The target is acylphosphatase from Helicobacter: MIKTLKIKVTGKVQGVGYRKFSKAKADALKITGWSKNLSDGSVEIYAQGDGVHLENFLSLLKTGPIKAQVEDVKFETIADQNFSHFEILE

The starting antibody Fv, numbered sequentially along each chain (H: heavy, L: light; target residues unprefixed), is: VH: QVQLVQSGAEVKKPGASVKVSCKASGYTNLYFFINWVRQAPRQGLEWMGMILLADDLTRYAQKFKDRVTMTRDTSTSTVYMELSSLRSEDTAVYYCARPGRYYLGPERLEYWGQGTLVTVSS VL: DIVMTQTPLSLSVTPGQPASISCRSSESLQVSEGNTTLYWYLHKPGQPPQLLIYLASNRESGVPDRFSGSGSGTDFTLKISRVEAEDVGVYYCMQNKKLPITFGGGTKVEIK

All structures and binding outcomes here are computed predictions, not measurements.

What happens with H:L57→W + H:Y102→K + H:Y103→T, where the leucine rests against F21 and T63 and both tyrosines graze E55? The variant ranks worse than the start, which remains the current lead. No reliable pose emerges to show which substitution is responsible.

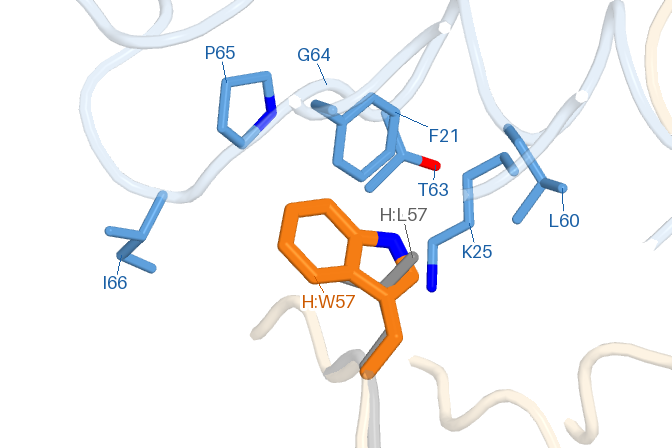
H:L57→W is overlaid on the earlier pose near F21 and T63, with the old side chain gray, the new orange and target residues blue. Each close-up shows one of several predicted models, with close polar atoms joined by dashes; the text follows the consensus of the predictions, so the two can differ.

How does H:Y103→E fare alone, at that faint CDR-H3 contact with E55? It ranks better and is kept. The glutamate also only grazes E55, so the benefit may be indirect: H:L104 now meets F75, and L:L99 meets T63.

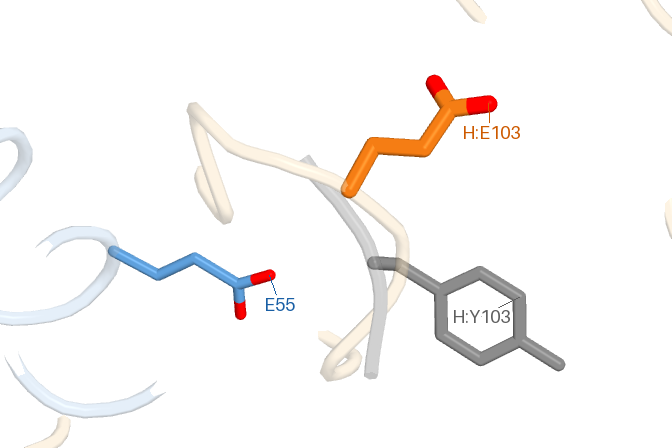
H:Y103→E is shown beside E55.

What about H:R59→L + H:E103→K + L:K98→L, where the arginine hydrogen-bonds to the T63 backbone, the glutamate skims E55 and the lysine forms a salt bridge with E71? This ranks far worse and is dropped. Its placement is uncertain, but leucines can make neither polar link, a plausible cost.

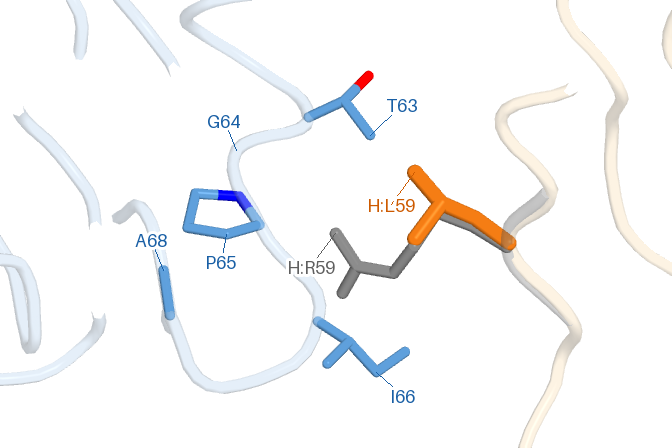
H:R59→L is overlaid on the earlier pose near T63 and G64.

What does H:Y31→W do in CDR-H1, where tyrosine lies against the helical residues A28, L29 and N56? Ranking better, it becomes the current lead. Tryptophan keeps those partners and reaches L60, so its larger ring probably covers this mostly nonpolar patch more fully. CDR-H3 contacts also rearrange.

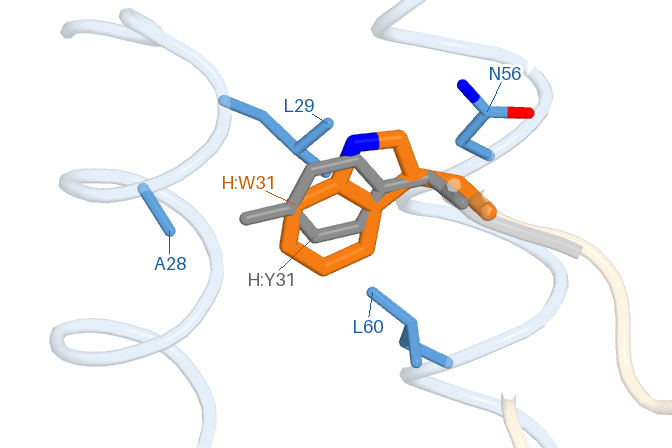
H:Y31→W is shown with A28, L29, N56 and L60.

How does H:L52→H + L:L99→N compare, replacing leucines that respectively press on L60 and brush Q69? It ranks worse, so both leucines stay. Histidine still meets L60 and asparagine hydrogen-bonds to K62, but L:K97 loses its backbone bond to K62. The polar groups may not repay the cost of shedding water.

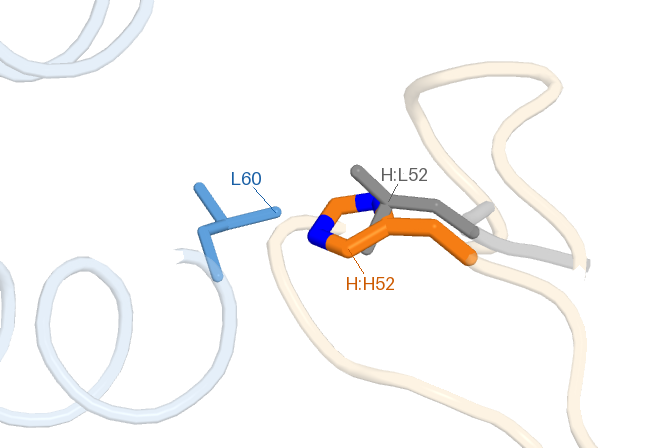
H:L52→H is shown beside L60.

What follows from L:K98→R + L:L99→I in CDR-L3, where both residues skim Q69 and the lysine also skims E71? The pair ranks far better and is carried forward. In a shifted pose, arginine lies against E71 and hydrogen-bonds to its backbone, while isoleucine settles on K62 and T63. H:W31 gains a backbone bond to N56. The overall fit probably improves, though neither substitution can be credited alone.

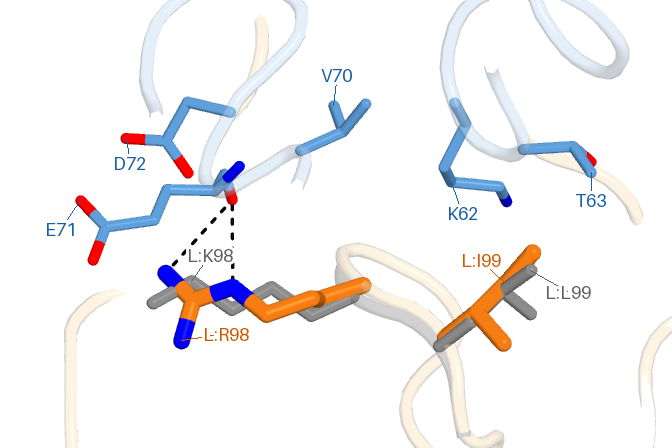
L:K98→R + L:L99→I is shown in the new pose with K62, T63 and E71.

Where does H:P106→Y + L:S32→G place, given that the proline grazes E55 and the serine sits on F75? It ranks worse and is set aside. Neither new residue holds a stable target contact, and H:L104 leaves K3 and E55. Lost packing in both loops may explain the decline.

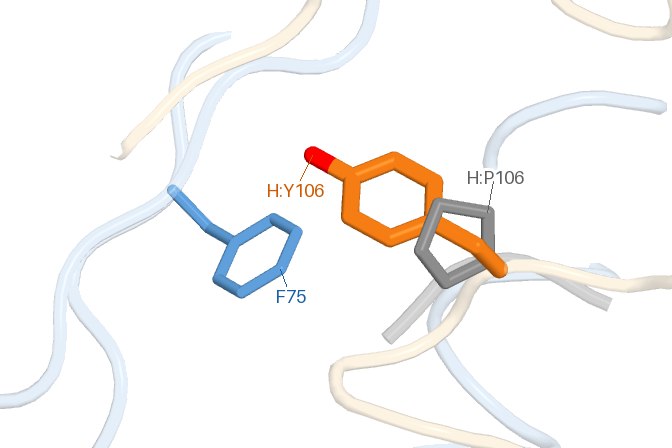
H:P106→Y is shown with F75.

What of H:F33→H + H:L104→V, where phenylalanine covers S59, L60 and T63, and leucine nestles among K3, L5, L54 and E55? This round ranks far worse than the current lead. Histidine trades packing for hydrogen bonds to S59 and T63, while the shorter valine scarcely reaches E55. Reduced nonpolar burial at either site is a likely cause.

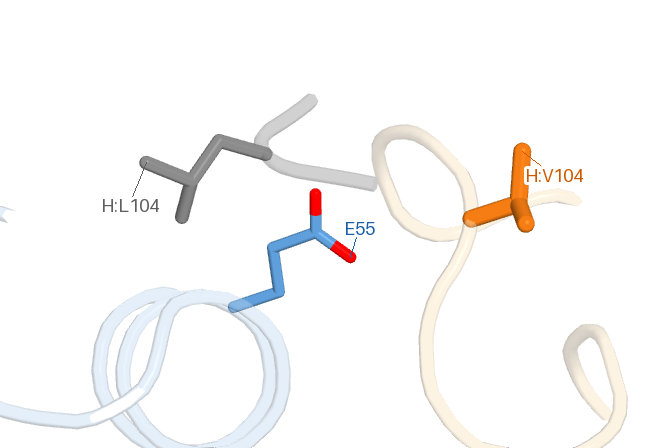
H:L104→V is shown in the new pose beside E55.

How does H:W31→M + H:D55→Q + L:R98→W fare, altering the ring on the L29 patch, a salt bridge to K25 and a bond to the E71 backbone? It ranks far worse and is discarded. There is no dependable pose, though removing both the ring and the charge facing K25 could plausibly hurt.

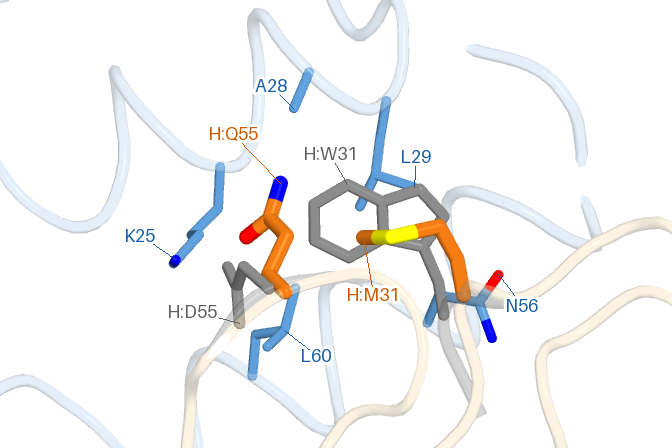
H:W31→M + H:D55→Q is overlaid on the earlier pose near K25, L29 and N56.

What does H:Y102→F do, removing the hydroxyl from a residue that just brushes E55? It ranks about the same, and tyrosine stays. The phenylalanine backbone hydrogen-bonds to E55 while H:W31 loses its bond to N56, perhaps an even exchange.

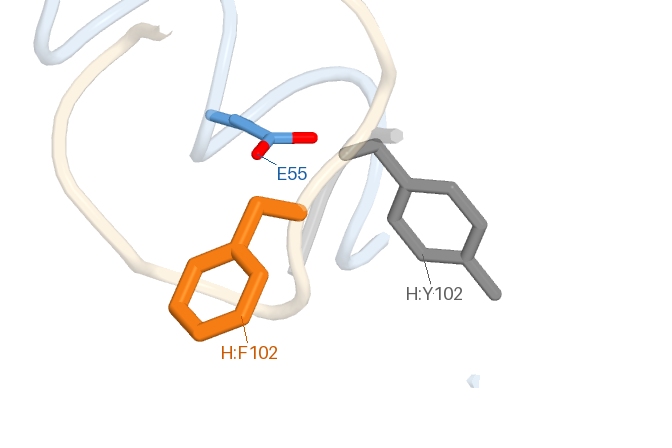
H:Y102→F is shown in the new pose beside E55.

What comes of H:L52→M + L:R98→N, with the leucine hardly reaching L60 and the arginine bonded to the E71 backbone? The result ranks far worse, leaving the current lead in place. Methionine presses on L60, and asparagine lies against Q69 instead of E71. The lost link may matter, but methionine could also be responsible.

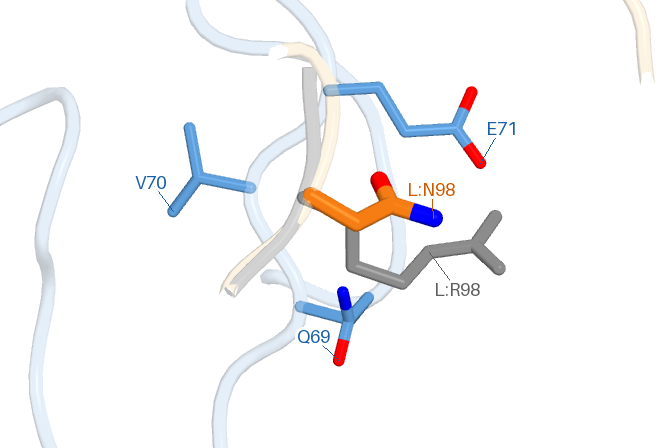
L:R98→N is shown in the new pose with Q69, V70 and E71.

How about H:W31→Y + H:E103→F, where tryptophan spans A28, L29, N56 and L60, and the glutamate backbone bonds to E55? Ranking far worse, the pair is not kept. The E55 bond survives, but tyrosine falls short of L60 and H:L104 loses K3. This fits the earlier preference for tryptophan, although losing the glutamate may contribute.

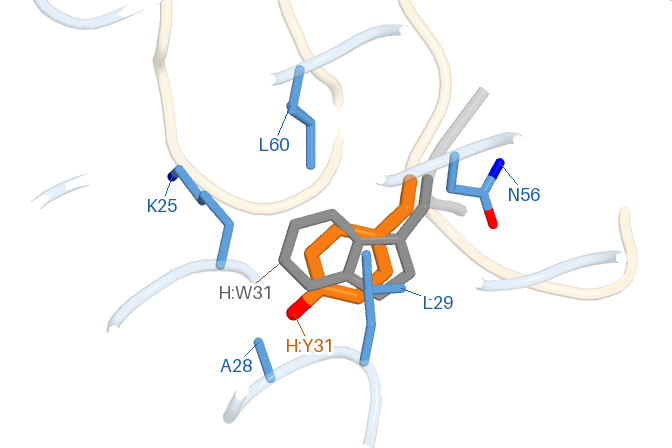
H:W31→Y is shown with A28, L29, N56 and L60.

What is the effect of H:E103→L + L:R98→T, at residues hydrogen-bonded to E55 and E71 respectively? It ranks worse than the current lead. Leucine meets E55 and F75, threonine merely skims Q69, and the pose moves. The new packing apparently fails to offset losing both bonds and the link from H:W31 to N56.

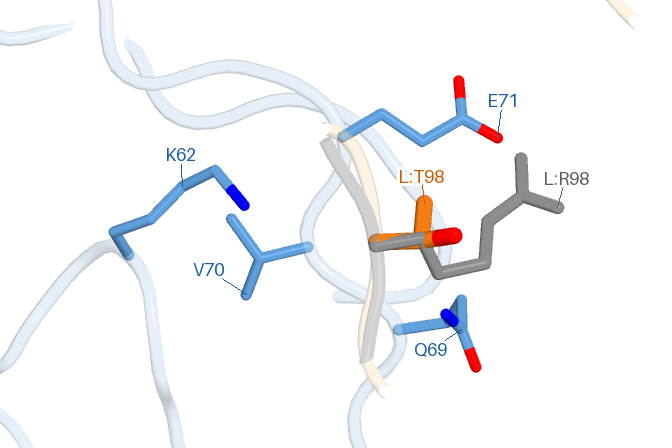
L:R98→T is shown in the new pose near Q69 and E71.

How does H:Y102→S + L:K97→R compare, where tyrosine grazes E55 and lysine brushes K62 and D72? This round ranks better and supplies the new lead. Serine hydrogen-bonds to E55 through both backbone and side chain, while arginine forms a salt bridge with D72 despite the positive K74 nearby. Either pairing with a target carboxylate could account for the gain.

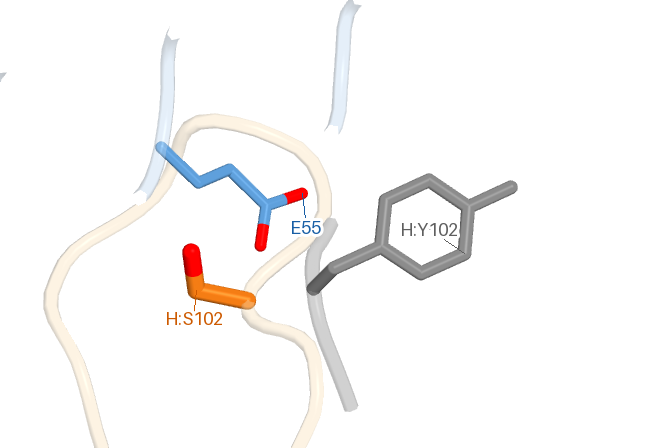
H:Y102→S is shown in the new pose beside E55.

What happens with H:P106→G + L:N35→F + L:I101→Y, at positions lacking any stable target contact? The trio ranks better and is adopted. Phenylalanine rests on F75, tyrosine hydrogen-bonds to K62, and glycine grazes E55. H:E103 also reaches the M1 backbone, though it approaches the negative D50. The larger rings probably bridge gaps, and glycine may let CDR-H3 resettle.

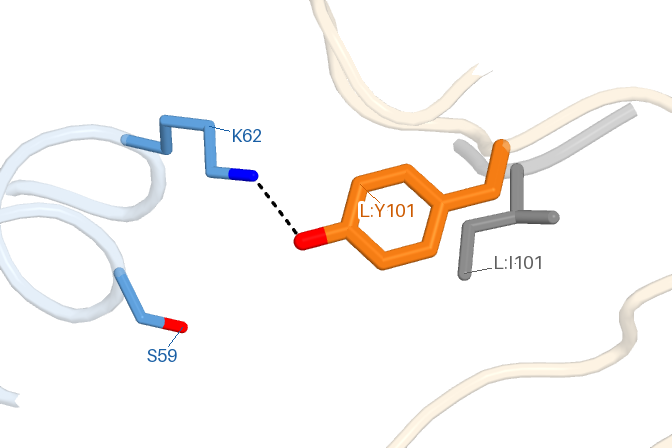
L:I101→Y is shown with S59 and K62.

What does L:R98→S do alone, now that arginine holds E71 by a salt bridge as well as a bond to its backbone? The ranking is about level, and arginine stays. Serine hardly reaches E71, so those contacts seem dispensable here, a caution against blaming earlier losses on this position alone.

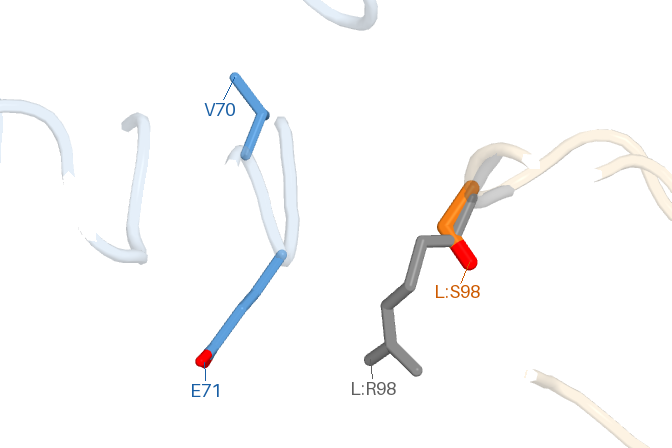
L:R98→S is shown with V70 and E71.

Where does H:W31→H + H:D55→E + L:S32→R place, changing the ring on the L29 patch, the partner of K25 and a serine bonded to the F75 backbone? It ranks worse and is dropped. Glutamate keeps the salt bridge, but histidine misses A28 and L60. Arginine bonds to T77 instead of F75, and L:V31 loses its backbone pairing with F75. Losses at either site could explain the result.

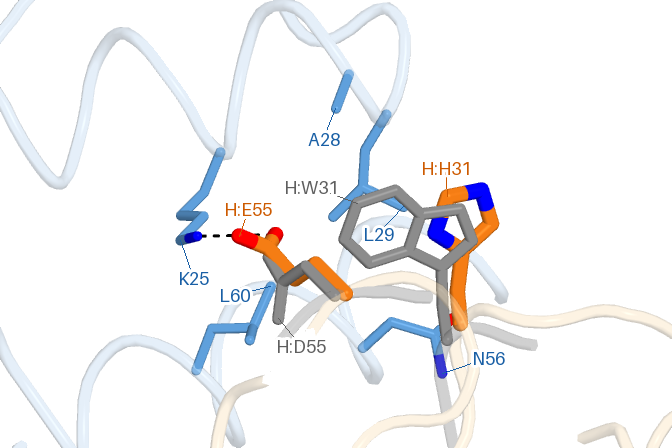
H:W31→H + H:D55→E is shown with K25, A28, L29, N56 and L60.

The best design overall ranks far better than the start and carries H:Y31→W + H:Y102→S + H:Y103→E + H:P106→G + L:N35→F + L:K97→R + L:K98→R + L:L99→I + L:I101→Y.

Its sequence is: VH: QVQLVQSGAEVKKPGASVKVSCKASGYTNLWFFINWVRQAPRQGLEWMGMILLADDLTRYAQKFKDRVTMTRDTSTSTVYMELSSLRSEDTAVYYCARPGRSELGGERLEYWGQGTLVTVSS VL: DIVMTQTPLSLSVTPGQPASISCRSSESLQVSEGFTTLYWYLHKPGQPPQLLIYLASNRESGVPDRFSGSGSGTDFTLKISRVEAEDVGVYYCMQNRRIPYTFGGGTKVEIK

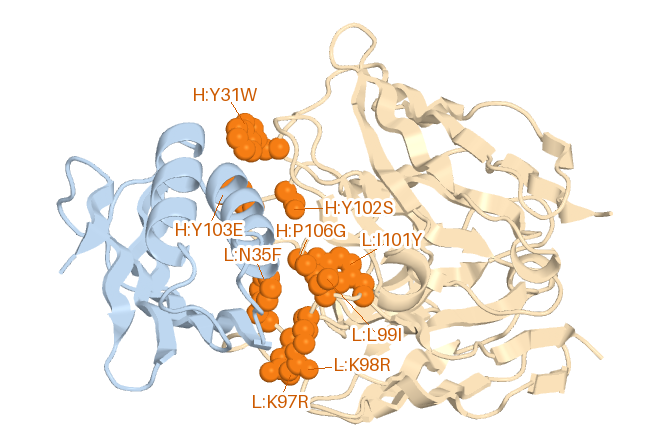
The final complex shows the target in pale blue, the binder in pale orange and side chains that differ from the start as orange spheres.

The predictions favor large nonpolar side chains against this target's helices. The clearest case is tryptophan at H:31, spanning A28, L29, N56 and L60. Grouped substitutions also support phenylalanine at H:33, leucine at H:104 reaching L5 and L54, and isoleucine at L:99 against K62 and T63. At the strand residue F75, the favored arrangement has phenylalanine at L:35, with L:V31 and L:S32 bonding to the target's backbone.

Around this packing, the best model matches polar partners: H:D55 with K25, H:R59 with the T63 and G64 backbone, H:S102 and the CDR-H3 backbone with E55, L:R97 with D72, and L:Y101 with K62. Glutamate is favored at H:103 for unclear reasons, while L:98 tolerates serine.

Predicted binding suffers in combinations that shrink H:31 or H:104, make H:33 polar, or remove the charge at H:55 or H:59. Avoid giving up broad packing for extra hydrogen bonds, since an added contact alone does not ensure a better ranking.